Designing a minibinder against TsaE

The binder covered a patch of the tRNA threonylcarbamoyladenosine biosynthesis protein TsaE where a loop bearing several hydrophobic side chains led into a strand. It was a 77-residue minibinder, whose first helix lay against that loop and whose first strand paired with the target's strand. All structures and outcomes were computed rather than measured, with each effect on binding judged from a prediction model's assessment of the interface.

Target sequence: MSNTVTIHTDNAEETRRIGQIIGESASPGDVYLLTGPLGAGKTCLTQGIARGLQVDGYARSPTFVLMTRYQGRLTLHHADLYRIDHPAEAWDLGFDDIVAAGQDVLIVEWADRADELFPDDALWIDLDYALDEVTAPCEVIPDEDGGVPARHTITIEGAPERFAGLLQELEAIAL

Starting binder: QRELTELERDLETIGEFYEENRRKGILRATLLMIDISADGKSWDAYFKLDSGKFYKVSKDEDSFLDQLEEMLEESQQ

Each round made one or more swaps in the incumbent, the best binder so far.

Round 1 tried R2->E in the binder's opening loop, where the arginine had grazed target P142. The variant ranked higher and became the incumbent. The glutamate found no lasting partner, but binder E12 now rested on target P62, so the benefit may have been indirect.

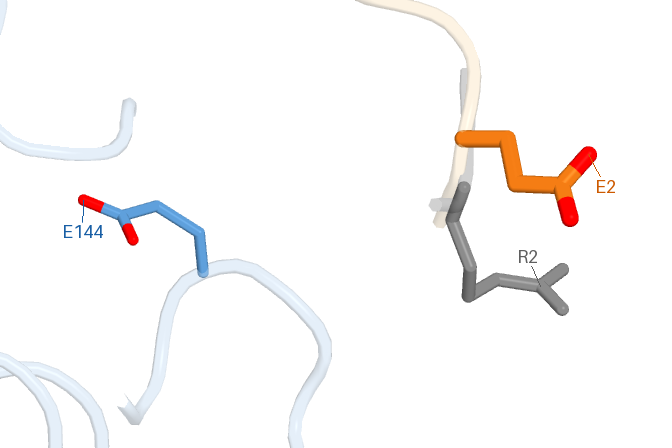
R2->E is shown with target E144, with the old side chain gray, the new one orange and the target blue. Only one of the repeated predictions is pictured each time, with dashes for its possible hydrogen bonds; the text goes by what most predictions agree on, which may be fewer bonds.

Round 2 combined L11->E/E12->K/A38->V. On the binder's helix, L11 had rested on target P62, while E12 had met P62 and hydrogen-bonded to T63. Binder A38, in a loop, had brushed target D56 and Q71. By the model, this design was far less likely to bind. It could not be placed reliably on the target. Putting a charge against the proline ring was one plausible cause, though no swap was isolated.

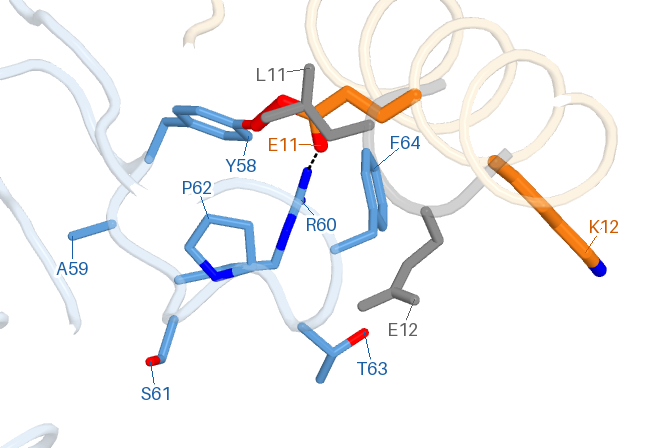
L11->E/E12->K is shown with target residues Y58 through F64.

Round 3 made G15->S, at a helix position that had lightly touched target T63, F64 and V65. It ranked lower. The serine settled against target F64, while binder E12 lost its contact with target P62 and its hydrogen bonds to T63. Even a small side chain here may have disturbed how the helix sat.

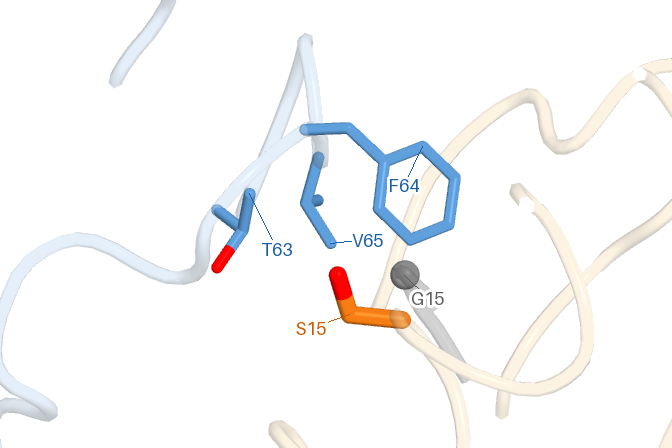
G15->S is shown with target T63, F64 and V65.

Round 4 tested L31->F on the binder's first strand, where leucine had leaned on target V65. The result was inferior by the score. The ring reached both F64 and V65 of the target, but binder E12 lost the same contacts as in round 3. In this background, the added packing apparently did not make up for changes elsewhere.

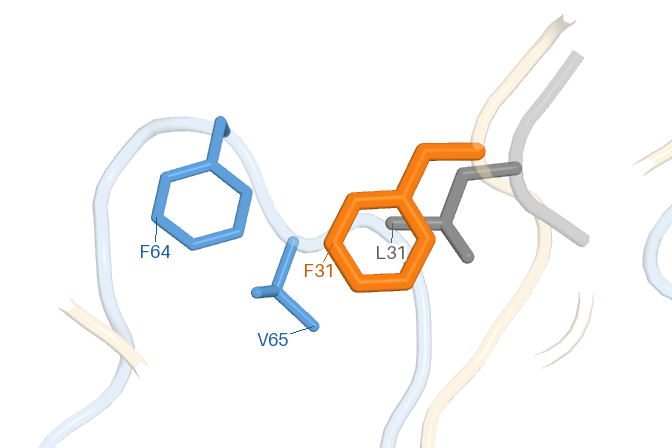
L31->F is shown with target F64 and V65.

Round 5 brought L7->G/M33->E/I34->L. The binder's helical L7 had covered target A59. On its strand, M33 had lain against target M67 and R69, and I34 had touched target V65 while pairing with the backbone of M67 and R69. The design ranked far lower. The glutamate formed a salt bridge with target R69 and the new leucine kept the pairing, but the binder shifted, and its helix lost contacts with target A59, R60 and P62. Glycine offers no side chain and tends to destabilize helices, which may have contributed.

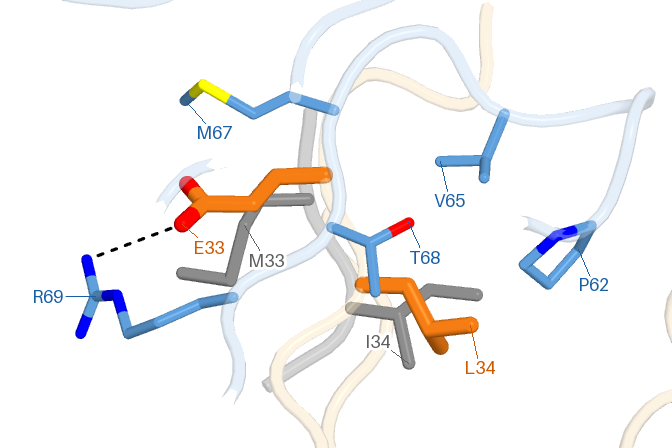
M33->E/I34->L is shown with target P62, V65, M67, T68 and R69.

Round 6 tried E3->R in the opening loop, where the glutamate had skimmed target R60. The swap was expected to hurt. The new arginine held no steady contact, and binder E12 again lost its grip on target P62 and its hydrogen bonds to T63. Repulsion from target R60 was a possible reason.

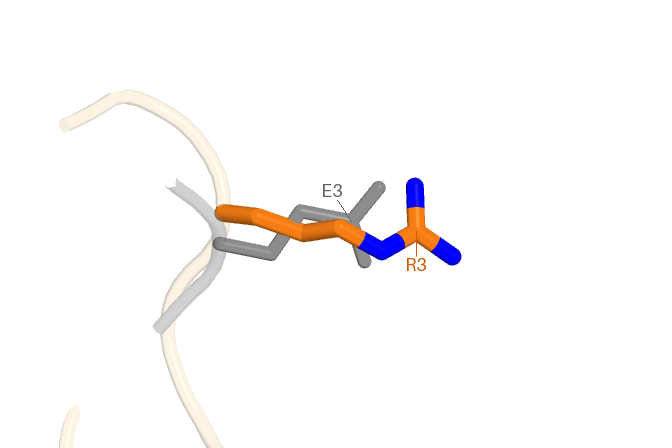
E3->R is shown with no target residue near enough to draw.

Round 7 made Y18->E/E19->Q/D35->S. On the binder's helix, Y18 had grazed target F64 and E19 had rested against it, while strand residue D35 had formed a salt bridge with target R69. This variant was far inferior by the score. Both new helix residues touched target F64, and the serine hydrogen-bonded to R69. Binder K48 gained a salt bridge with target D92, but the helix lost hydrogen bonds to the target loop's backbone. Giving up the charge pair at R69 and placing another carboxylate by F64 could each have been costly.

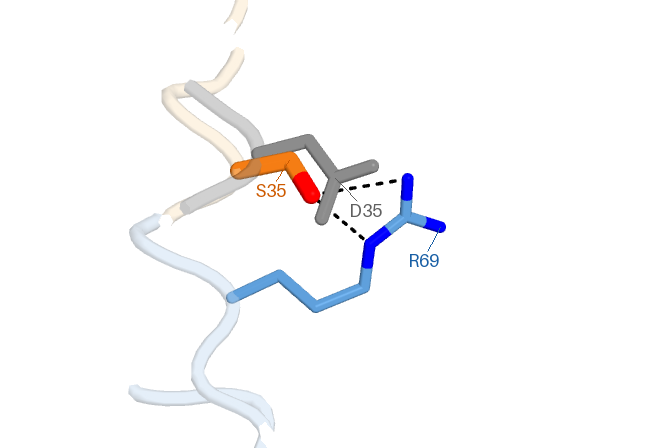
D35->S is shown with target R69.

Round 8 combined L7->Q/Y18->A/D35->Q/A38->N. The leucine had covered target A59, the tyrosine had brushed F64, the aspartate had paired with R69, and the alanine had just reached D56 and Q71. The design ranked far lower. Binder Q7 hydrogen-bonded to the backbone of target G57, binder Q35 to target R69, and binder N38 lay against target Q71. Binder A18 had no steady partner, though its neighbor E16 now met target F64. The new hydrogen bonds seemed a poor trade for hydrophobic packing and a salt bridge.

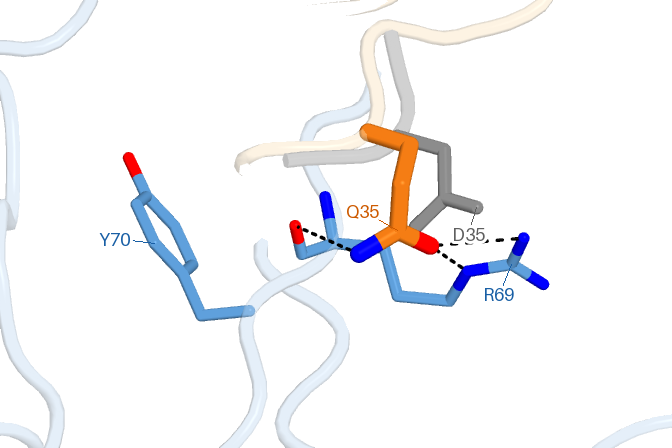
D35->Q is shown with target R69 and Y70.

Round 9 tested Y18->F/L31->F/M33->L. The tyrosine had only skimmed target F64, the leucine had leaned on V65, and the methionine had lain across M67 and R69. By the model, the variant was more likely to bind, and it became the incumbent. Binder F18 packed against target F64, binder F31 against target P62 and V65, and binder L33 against target M67, T68 and R69. The strand pairing also lengthened, with backbone hydrogen bonds from binder F31 to target L66 and from binder L32 to target L66 and M67. These gains probably outweighed contacts lost by binder E8 and E12. Since L31->F alone had ranked lower, the improvement seemed to need one or both of its companions.

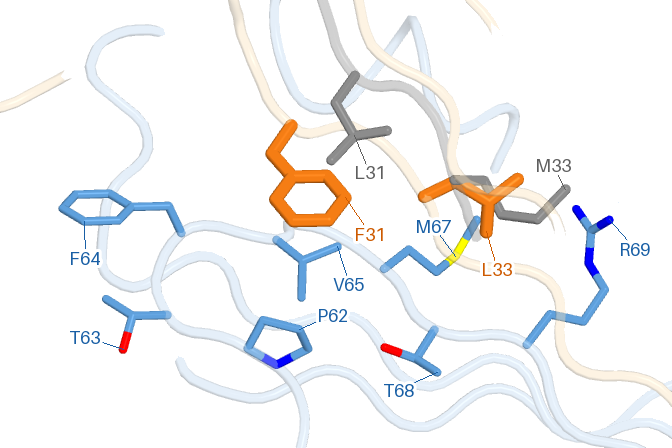
L31->F/M33->L is shown with target P62 through V65 and M67 through R69.

Round 10 brought E2->R/I26->L/D62->E/L72->K, which included a reversal of round 1. The first three positions lay in binder loops and the fourth in its second helix, and none had steadily touched the target. The design was superior by the score, and all four swaps were carried forward. The new residues made no lasting target contact either, so the contacts did not explain the gain.

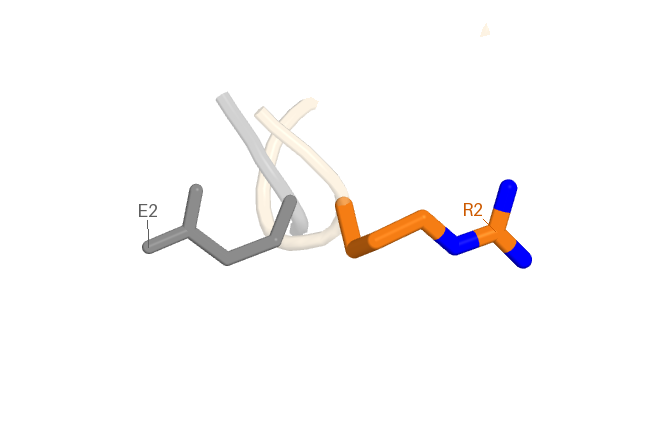
E2->R is shown with no target residue close enough to draw.

Round 11 made L33->R, where the binder's strand leucine had spanned target M67, T68 and R69. This swap was expected to hurt badly. The arginine kept only the contact with M67. Lost packing and a positive charge beside target R69 were likely reasons, and as a lone swap it gave direct evidence that this position mattered.

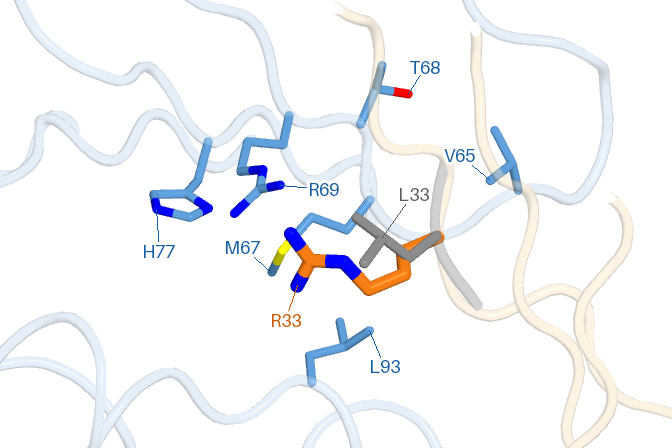
L33->R is shown with target V65, M67, T68, R69, H77 and L93.

Round 12 tried L7->V/L11->A/I36->D/G40->D. The two helix leucines had covered target G57, A59 and P62. Binder I36 had packed against target T68 and Y70 and paired with the backbone of R69, while the loop glycine had grazed target G57. The variant ranked far lower. No dependable binding arrangement emerged, perhaps because hydrophobic support had been cut from helix and strand together.

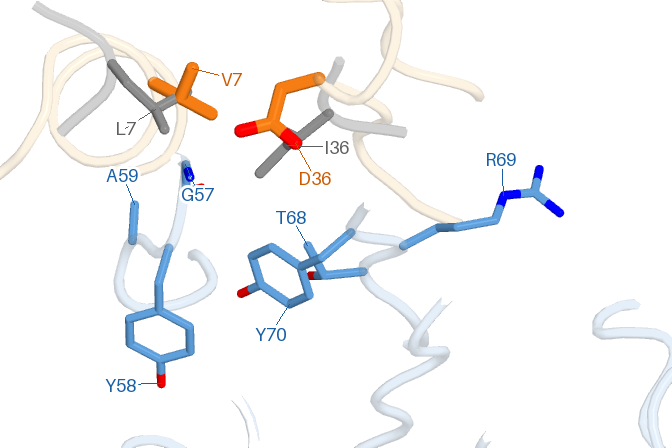
L7->V/I36->D is laid onto the earlier design's pose, with target G57 through A59 and T68 through Y70.

Round 13 combined L7->Q/L11->Q/F18->T/D35->L. The three helix residues had lain along target G57, A59, P62 and F64, and the aspartate had held the salt bridge to R69. The model rated this design far less likely to bind. Its position on the target was uncertain, leaving no new contacts to read. The chemistry was plausibly mismatched, with polar groups facing nonpolar surface and leucine facing a charge.

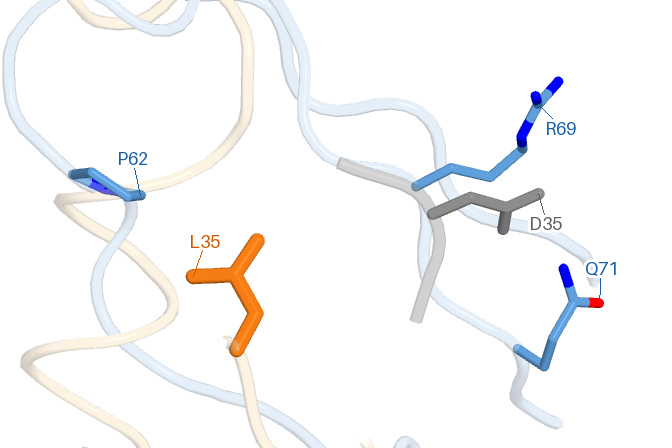
D35->L is laid onto the earlier design's pose, with target P62, R69 and Q71.

Round 14 tested F18->L/R22->L/F31->Y/K48->P. On the binder's helix, F18 had rested on target F64 and R22 had brushed it. Binder F31 had nestled among target P62, F64 and V65, and K48, on the binder's second strand, had formed a salt bridge with target D92. The result was far inferior by the score. Both leucines reached target F64, but the tyrosine lay against target L66, without the former packing or backbone bond. The salt bridge vanished and binder L32 changed its backbone pairing. The added hydroxyl may have suited the hydrophobic cluster poorly, and proline may have distorted its strand.

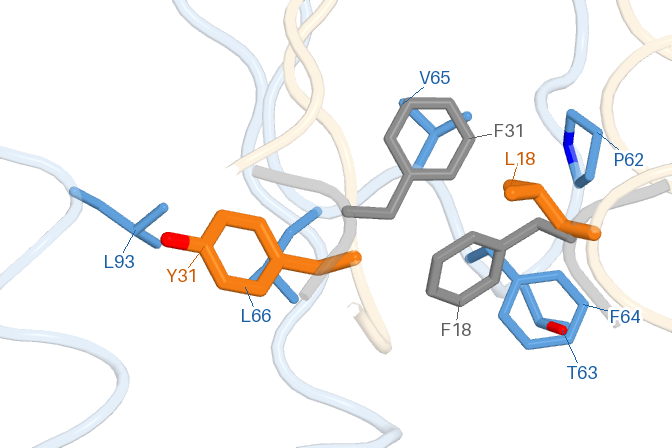
F18->L/F31->Y is shown with target P62 through L66 and L93.

Round 15 made G15->L/E19->D/F31->L. On the helix, the glycine had just touched target P62 and the glutamate had met F64. The strand phenylalanine had contacted target P62, F64 and V65 and bonded to the backbone of L66. The design ranked far lower. Binder L15 reached target P62 and V65, and the aspartate stayed on F64, but binder L31 kept only target V65, and the pairing with L66 was lost. Bulk on the helix apparently could not stand in for the ring on the strand.

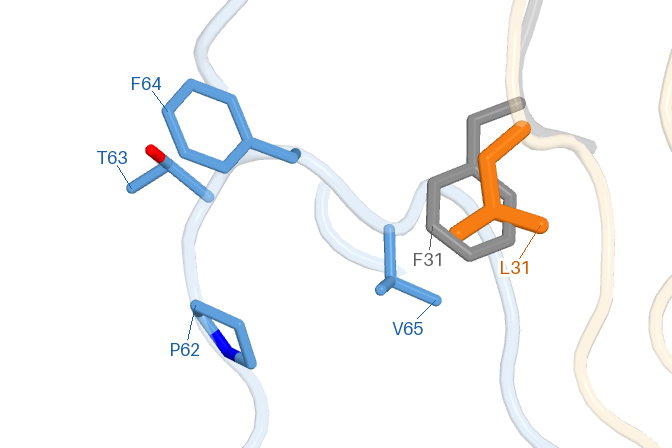
F31->L is shown with target P62, T63, F64 and V65.

The best design was the incumbent from round 10, which differed from the start by Y18->F/I26->L/L31->F/M33->L/D62->E/L72->K. It ranked far higher than the starting binder, and its interface was predicted with confidence.

Final binder: QRELTELERDLETIGEFFEENRRKGLLRATFLLIDISADGKSWDAYFKLDSGKFYKVSKDEESFLDQLEEMKEESQQ

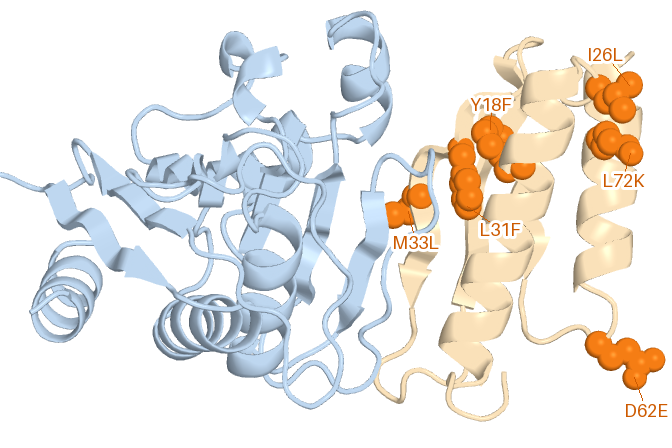
The final complex is shown with the target pale blue, the binder pale orange and side chains that differ from the start as orange spheres.

The predictions favored a binder strand, positions 31 to 36, paired with the backbone of target L66, M67 and R69. Along it they favored phenylalanine at 31 against target P62, F64 and V65, when accompanied by binder F18 and L33. The best design also had aliphatic side chains at 33, 34 and 36, and salt bridges from binder D35 to target R69 and from binder K48 to target D92. On the helix, the predictions favored leucines at 7 and 11 over target A59 and P62, glycine at 15, and phenylalanine at 18 alongside E19 against target F64.

Single swaps argued against arginine at binder positions 3 and 33 and serine at 15. Grouped swaps argued, less directly, against small or polar residues at 7, 11, 18 and 36, tyrosine at 31, proline at 48 and loss of the acid at 35.